# Interface mutations in a minibinder against a BadM/Rrf2 family regulator

The target was a bacterial transcriptional regulator of the BadM/Rrf2 family.

Target sequence: MVITRATEYAIRAILYMAKFPPGEIILKKDICRTQGVTPAFLTKIFQPLVRAGIVGSQRGVGGGFYLNRPPQQISLYDIYREEEDPLLINTCLGDKGCCERDDFCPVHQAWQQVRRGMIETLKQYDFARLAQEEQSNLNRLMAGLAGQPAAARHSCPVDVSQGS

Starting minibinder sequence: PLYSKAEIRKIHERLFINPKFVDDFIELFGEVVDKLMAGEPLTRRQRIFYYLIRYEIPEELRQ

The two are predicted to dock like this:
């Protein structure tokens, strides 16, 4: 199963917001610029998160969005649940009586366990942990890029502008 | 230059909390923008960095 574009960009936007102090108002234009999305699209994907109390909004000049919960209390599952239809894994996990074999199917219980495992995994990733991991990954990336000088064998002044 | 060092520093601050690599970031940013403006191919190192910053540069320069 593949998450929708709305869920993907909601996660990216929340992750960006999670790096700022709790409750800080983040300008809509800054979120949009960083994530490469339109203001209309951002507002649309944030609507269910505002209704759920995960994101707050402020209107007017200097307005934008803020995290309405501490990032350590917002998981990937919290975003998934608000943006996606219920996780089924298989159609037999739909409404009760959805599959005529529910009363004797041994595979139905296996699909329920897979679904529970996926939900449990999504709950293990809160946005404080994710933001910390992103910063660690970015620092590691820059350390690697800084350790590979582009023009180490050039000594001419015209080459100095390309770094080491 | 299309970007001042101060502008690039603000871009860095939107992506990074720790300023440890800000000078390297500024240098790489300048290198990538200069090549994009000149129509020159990016090295592998520069392409990796480009994907980090692509939404911060004008759409006309994006690949």
């Amino acid at each position: 199963m593949v998450i929708t574009r709305a869920t993907e960009y909601a996660i990216r936007a929340i992750l960006y917001m999670a790096k700022f102090p709790p409750g800080e108002i983040i300008l809509k234009k800054d979120i949009c610029r960083t994530q490469g999305v339109t203001p209309a699209f951002l507002t649309k994907i944030f609507q269910p998160l505002v209704r759920a109390g995960i994101v707050g909004s402020q209107r007017g000049v200097g307005g934008g969005f803020y995290l309405n919960r501490p990032p350590q209390q917002i998981s990937l599952y919290d975003i998934y649940r608000e943006e996606e239809d219920p996780l089924l894994i298989n159609t037999c996990l739909g409404d009760k009586g959805c599959c005529e074999r529910d009363d004797f199917c041994p595979v139905h219980q296996a699909w329920q366990q897979v679904r529970r495992g996926m939900i449990e995994t999504l709950k293990q990733y809160d946005f404080a942990r994710l933001a910390q991991e992103e910063q660690s990954n970015l620092n590691r990336l820059m350390a690697g890029l800084a350790g590979q000088p582009a023009a180490a064998r050039h000594s001419c002044p015209v080459d100095v502008s390309q770094g080491s | 230059p299309l970007y001042s060092k101060a502008e690039i520093r603000k871009i860095h601050e939107r992506l990074f909390i720790n300023p440890k690599f800000v000078d390297d970031f500024i240098e790489l940013f300048g290198e990538v923008v200069d090549k994009l403006m000149a129509g020159e191919p990016l090295t592998r190192r520069q392409r990796i960095f480009y994907y980090l910053i692509r939404y911060e540069i004008p759409e006309e320069l994006r690949q």

All structures and mutational effects described here were predicted by computation, and none was measured in an experiment.

## Helices 2 and 3 and the segment around L15

The first mutant, E56D, shortened a glutamate in binder helix 3 that lay against target R33. Predicted binding was essentially unchanged, and the starting design remained the parent. The aspartate formed a salt bridge with R33, but the binder also shifted: its F16 gained contacts with target K19, F20 and Q135, while its R14 and L15 lost backbone hydrogen bonds to K19. These gains and losses may have cancelled.

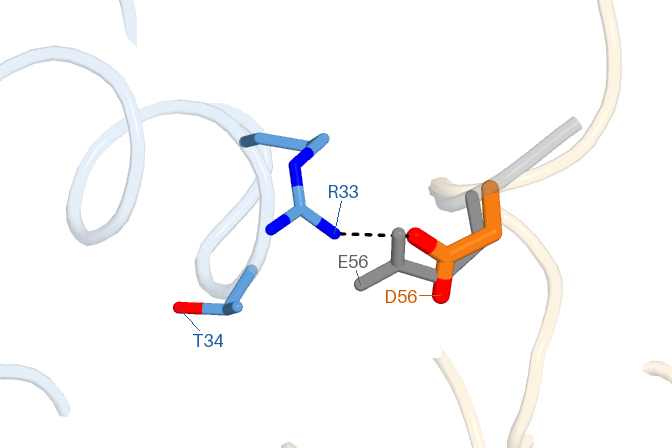
E56D beside target R33 and T34, with the old side chain in gray, the new one in orange and target residues in blue. Only one of the repeated predictions is pictured each time, with dashes for its possible hydrogen bonds; the description keeps to bonds found in a majority of the models.

D24N removed the charge from a helix 2 aspartate that rested on target A146. The mutant ranked level with the parent and was not retained. Asparagine kept the same contact, although the pose moved and binder R14 no longer lay against target R33. The negative charge at position 24 therefore seemed dispensable.

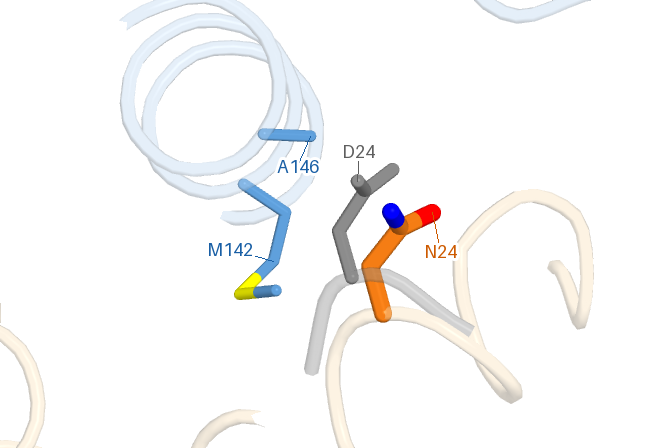
D24N with target M142 and A146.

L15Q/Y55G altered two sites: L15 in helix 1 made backbone hydrogen bonds to target K19 and Q135, and Y55 in helix 3 lay across target Q35 and G36. The pair was predicted to impair binding and was dropped. The mutant could not be placed reliably on the target. Glycine may have loosened helix 3 while removing a contact surface, but its effect could not be separated from that of the glutamine.

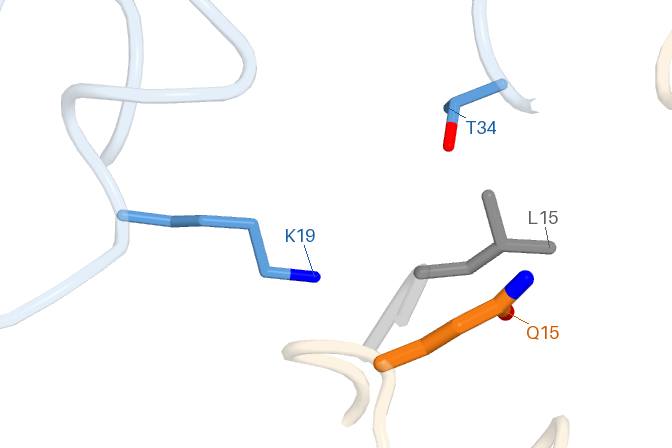
L15Q overlaid on the parent's pose, near target K19 and T34.

I17L exchanged a loop isoleucine for its isomer. The original residue contacted target K19 and Q135 and formed a backbone hydrogen bond to the latter. The predicted effect was neutral, so isoleucine stayed. In a shifted pose, leucine still reached both residues, although backbone hydrogen bonds were lost at binder positions 14, 15 and 17. A similarly sized aliphatic side chain appeared sufficient.

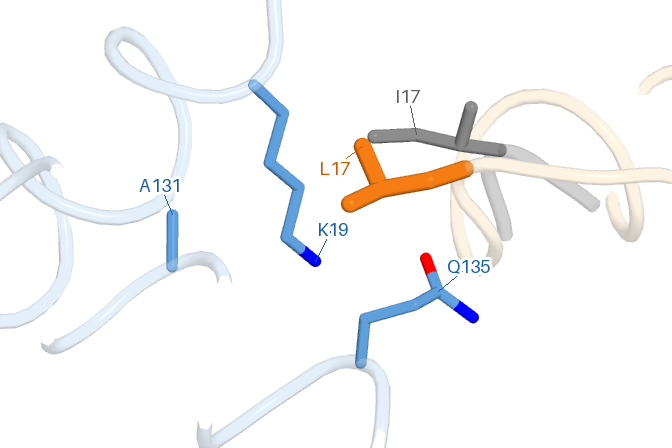
I17L among target K19, A131 and Q135.

L15F placed an aromatic ring on the residue whose backbone bonded to target K19 and Q135. It scored about the same as the parent, which was kept. Phenylalanine preserved only the bond to Q135. Because these were main-chain interactions, the identity of the side chain may have mattered little.

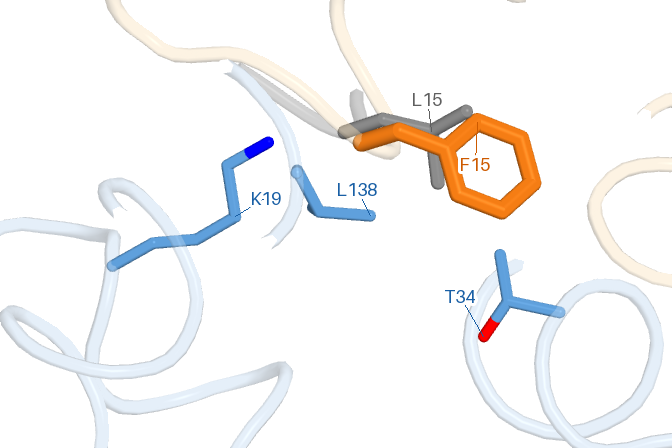
L15F with target K19, T34 and L138.

## The surface facing target K19 and R33 to G36

E31S/Y55N replaced a helix 2 glutamate that only grazed target A150, together with the tyrosine covering target Q35 and G36. This mutant ranked higher and became the parent. S31 had no persistent contact with the target, whereas N55 hydrogen-bonded to the backbone of target T34 and remained against G36. A short amide is well suited to pairing with exposed backbone, which offered a plausible explanation, although neither mutation was examined alone.

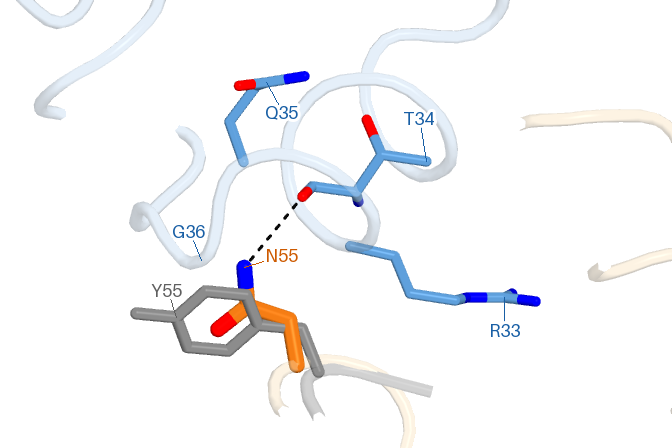
Y55N alongside target R33, T34, Q35 and G36.

L15A/E56D trimmed two residues of the new parent, in which L15 bonded through its backbone to target Q135 and E56 leaned on target R33. Predicted binding hardly changed, and the pair was not carried forward. Both shorter residues made only marginal contact. Binder F16 traded target L138 for K19 and F20, binder I17 gained target M142, and binder R14 lost its packing against target R33 and T34. The repacked loop may have compensated for the losses.

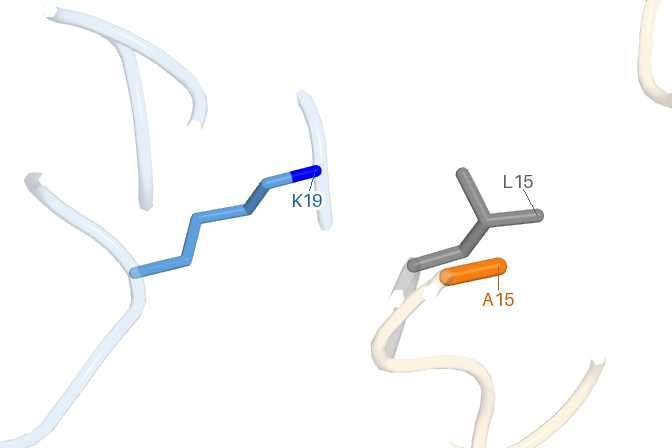
L15A next to target K19.

E13G removed the side chain of a helix 1 residue that made a backbone hydrogen bond to target K19. The predicted effect was strongly negative, and E13 was retained. No dependable bound pose emerged. Glycine can form the same backbone bond, so a likelier cause was its flexibility, which could have destabilized the helix leading into the binding loop.

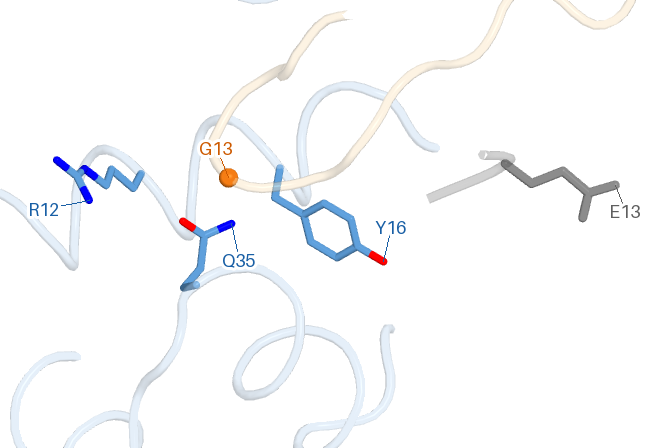
E13G superimposed on the parent's pose, with target R12, Y16 and Q35.

L15F was then made in the E31S/Y55N background, where the leucine's backbone bonded to target Q135. It again ranked alongside the parent and was set aside. The bond persisted, while binder N55 lost its contact with target G36. This supported the view that the modelled interface did not specifically require leucine at position 15.

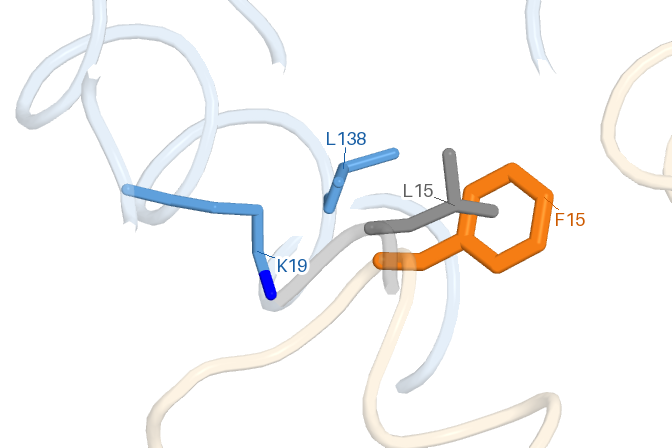
L15F with target K19 and L138.

## The loop and the face opposite target Q135 to A146

F21L/L52R changed a loop phenylalanine seated on target N139, M142 and A143, and a helix 3 leucine that lightly brushed target L138 and L141. The mutant scored far below the parent and was discarded. Its position on the target was left uncertain. Either the loss of the broad aromatic ring or the arrival of a charge beside nonpolar target residues could have been responsible.

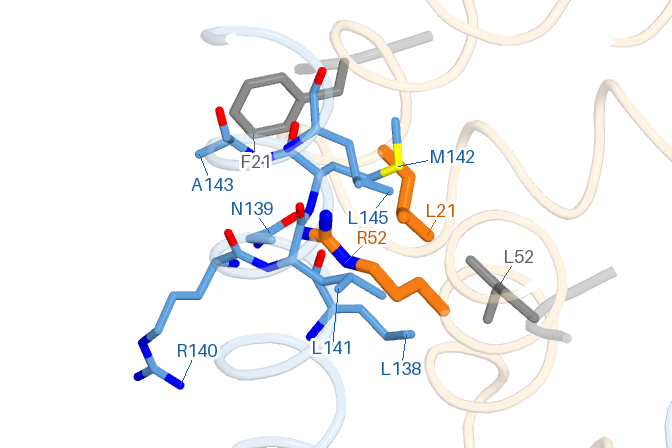
F21L/L52R overlaid on the parent's pose, opposite target L138, N139, L141, M142 and A143.

N18S shortened a loop asparagine that had no stable contact with the target. It was predicted to improve binding and was incorporated into the parent. The pose shifted, and S18 made a backbone hydrogen bond to target N139. Binder F16 left target L138 to settle against target Y16, K19 and F20, while binder R14 and L15 lost contacts with target T34 and Q135, respectively. The smaller residue may have let the loop seat more favorably. A similar move of F16 had accompanied neutral mutants, so that move alone was unlikely to explain the gain.

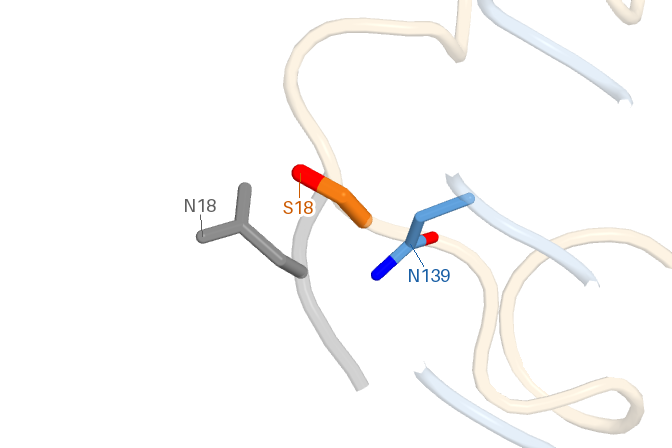
N18S near target N139, with the previous binder laid onto the new pose.

L15V/F49Y combined a mutation at L15, by now only in glancing contact with target K19 and L138, with one at F49, which pressed on target M142 and L145 from helix 3. Predicted binding was much weaker, and neither mutation was kept. The complex could not be modelled with confidence. The tyrosine hydroxyl may have been buried without a polar partner, or the β-branched valine may have disturbed helix 1; the double mutant did not distinguish between these possibilities.

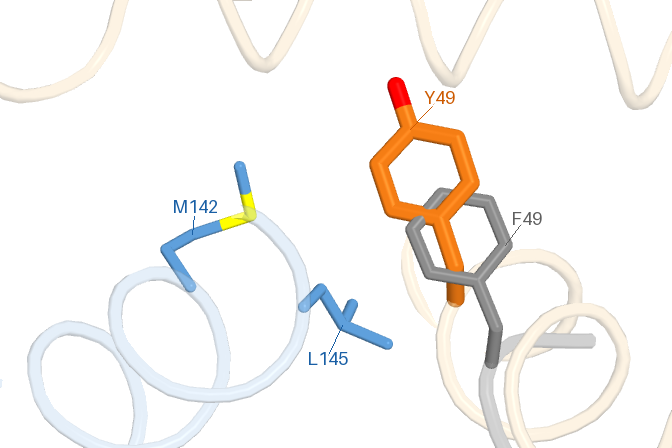
F49Y facing target M142 and L145.

## Helix 1, the loop and position 52

K5R exchanged one basic residue for another early in helix 1, where the lysine scarcely reached target Q162. The predicted effect was negligible, and the parent stood. Arginine found no lasting partner on the target, consistent with a peripheral position that contributed little to the interface.

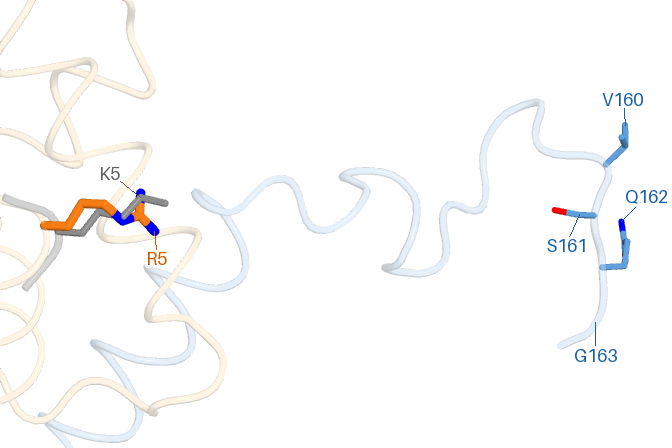
K5R with target V160, S161, Q162 and G163.

I17W introduced a bulky indole at the loop position that, in this parent, rested on target M142. The mutant ranked far lower and was rejected. In an altered pose, tryptophan lay against target K19, F20 and P21 and hydrogen-bonded to the backbone of K19. Binder F16 gave up target Y16, K19 and F20 for L138 and M142, and binder L15 gained a backbone bond to K19. The two loop residues had roughly swapped sites, suggesting that tryptophan was too large for the isoleucine's place and that its new contacts did not repay the rearrangement.

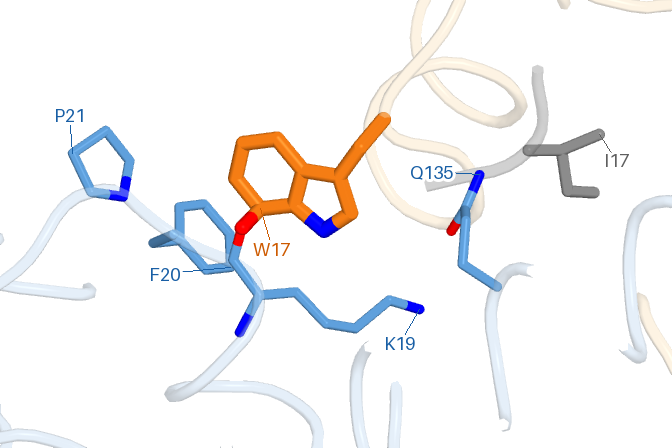
I17W near target K19, F20, P21 and Q135, with the parent laid onto the new pose.

L52W enlarged a helix 3 leucine that only skimmed target L138 and M142. It was predicted to impair binding severely, so leucine remained. No well-defined binding mode was obtained. The leucine's sparse contacts did not account for so large an effect, but the space between binder and target may have been too narrow for an indole.

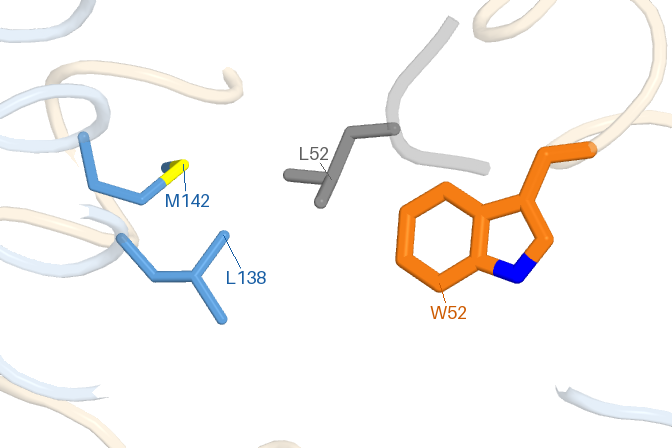
L52W superimposed on the parent's pose, beside target L138 and M142.

R14T/I17N replaced an arginine that sat near the like-charged target R33, along with the isoleucine on target M142. This combination scored far below the parent and was abandoned. It yielded no trustworthy placement on the target. Any relief of charge repulsion was perhaps outweighed by setting a polar amide against methionine or by threonine's poor fit to a helix, though the individual contributions remained unresolved.

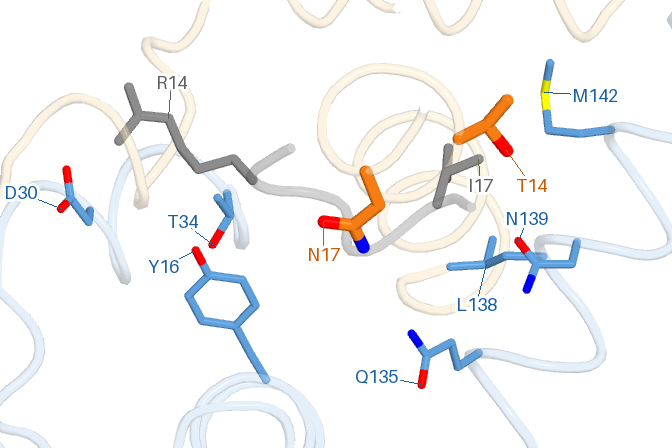
R14T/I17N overlaid on the parent's pose, with target residues including Y16, D30, T34, L138 and M142.

## Positions in and around the hydrophobic face

Y51K put a lysine in place of a helix 3 tyrosine that made no sustained contact with the target. The predicted effect was strongly positive, and the mutant became the parent. Lysine did not engage the target steadily either, and the backbone hydrogen bond between binder S18 and target N139 disappeared. The contacts therefore did not explain the gain. An indirect effect on the binder's fold or surface charge was possible, since lysine favors helices and is readily solvated.

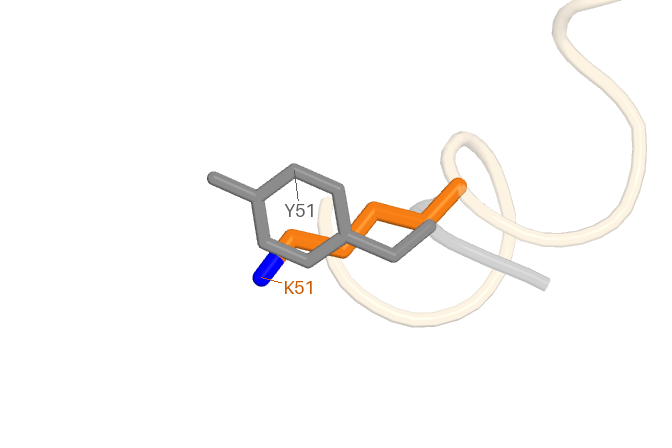
Y51K on the binder, with no target residue near enough to be drawn.

D24L gave a nonpolar side chain to the helix 2 position that touched target A146. Predicted binding was comparable to that of the parent, which was retained. Leucine contacted target M142 and L145 as well as A146, but the wider contact brought no evident benefit. As aspartate, asparagine and leucine all behaved similarly, this position probably lay at a tolerant rim of the interface.

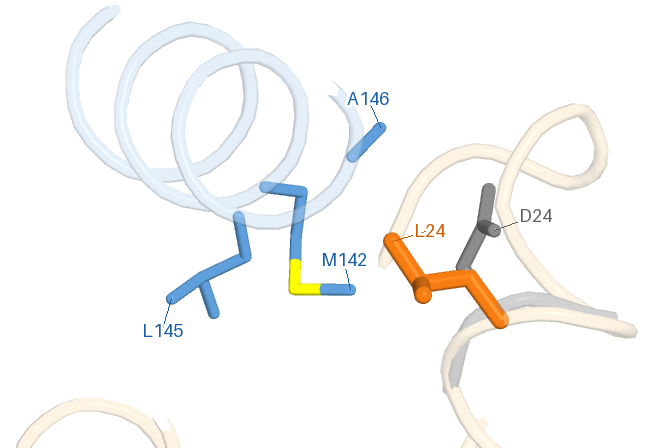
D24L with target M142, L145 and A146.

F21R substituted arginine for the loop phenylalanine lying on target N139, M142 and A143. The mutant ranked far below the parent and was not adopted. Arginine still touched M142 and A143 but lost N139. A flexible, charged side chain was probably a poor replacement for a flat ring on this largely nonpolar patch, in keeping with the earlier result for F21L/L52R.

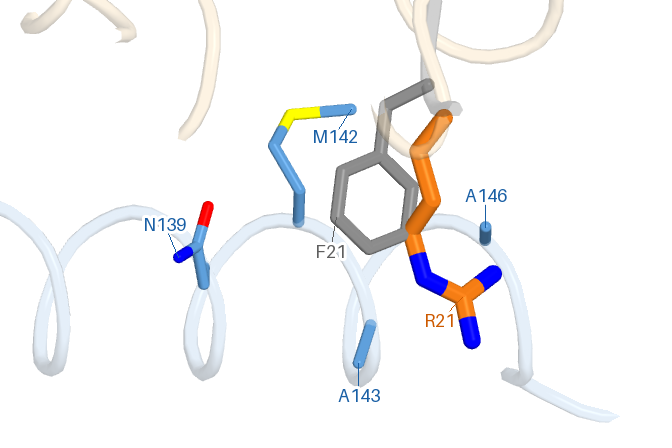
F21R against target N139, M142, A143 and A146.

## The interface as a whole

The highest-ranking design was N18S/E31S/Y51K/Y55N, whose predicted binding was much stronger than that of the starting design.

Final minibinder sequence: PLYSKAEIRKIHERLFISPKFVDDFIELFGSVVDKLMAGEPLTRRQRIFYKLIRNEIPEELRQ

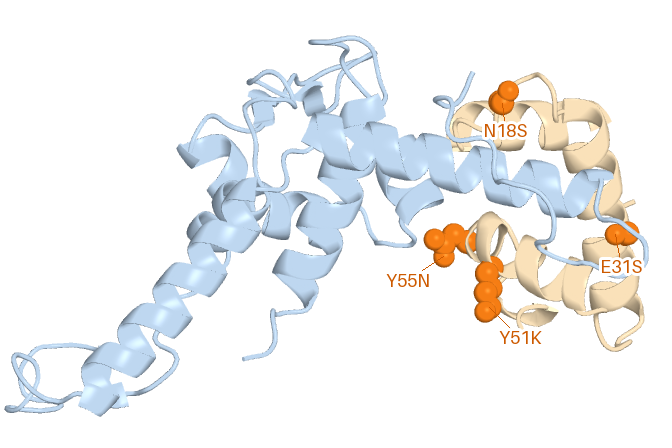
The final complex, with the target in pale blue, the binder in pale orange and side chains that differ from the start as orange spheres.

The predictions favored a hydrophobic binder face along the target helix spanning L138 to A146. Binder I17, F21, F25 and F49 gathered around target M142, while binder L28, I48 and F49 covered target L145, whose backbone accepted a hydrogen bond from binder R45. The clearest preferences were for phenylalanine at position 21 and a medium-sized aliphatic residue at 17. The case for phenylalanine at 49 rested on its contacts and a double mutant. Nearby, the ring of binder F16 lay on target Y16, K19 and F20, and its backbone bonded to Q135. Binder positions 16, 25, 28, 45 and 48 were never mutated, so their roles were inferred from structure alone.

At the polar edge, the favored design set binder N55 against the backbone of target T34, with binder R14 and E56 beside target R33. The predictions also preferred serine to asparagine at binder position 18 and lysine to tyrosine at 51, two sites where the original residue had no steady target contact. Positions 5, 15, 24 and 56 tolerated the single mutations tried. The changes to avoid, according to the predictions, were glycine at 13, tryptophan at 17 or 52 and arginine at 21. Less certainly, they also argued against polar or charged groups at 17, 49 and 52, facing the target's hydrophobic surface.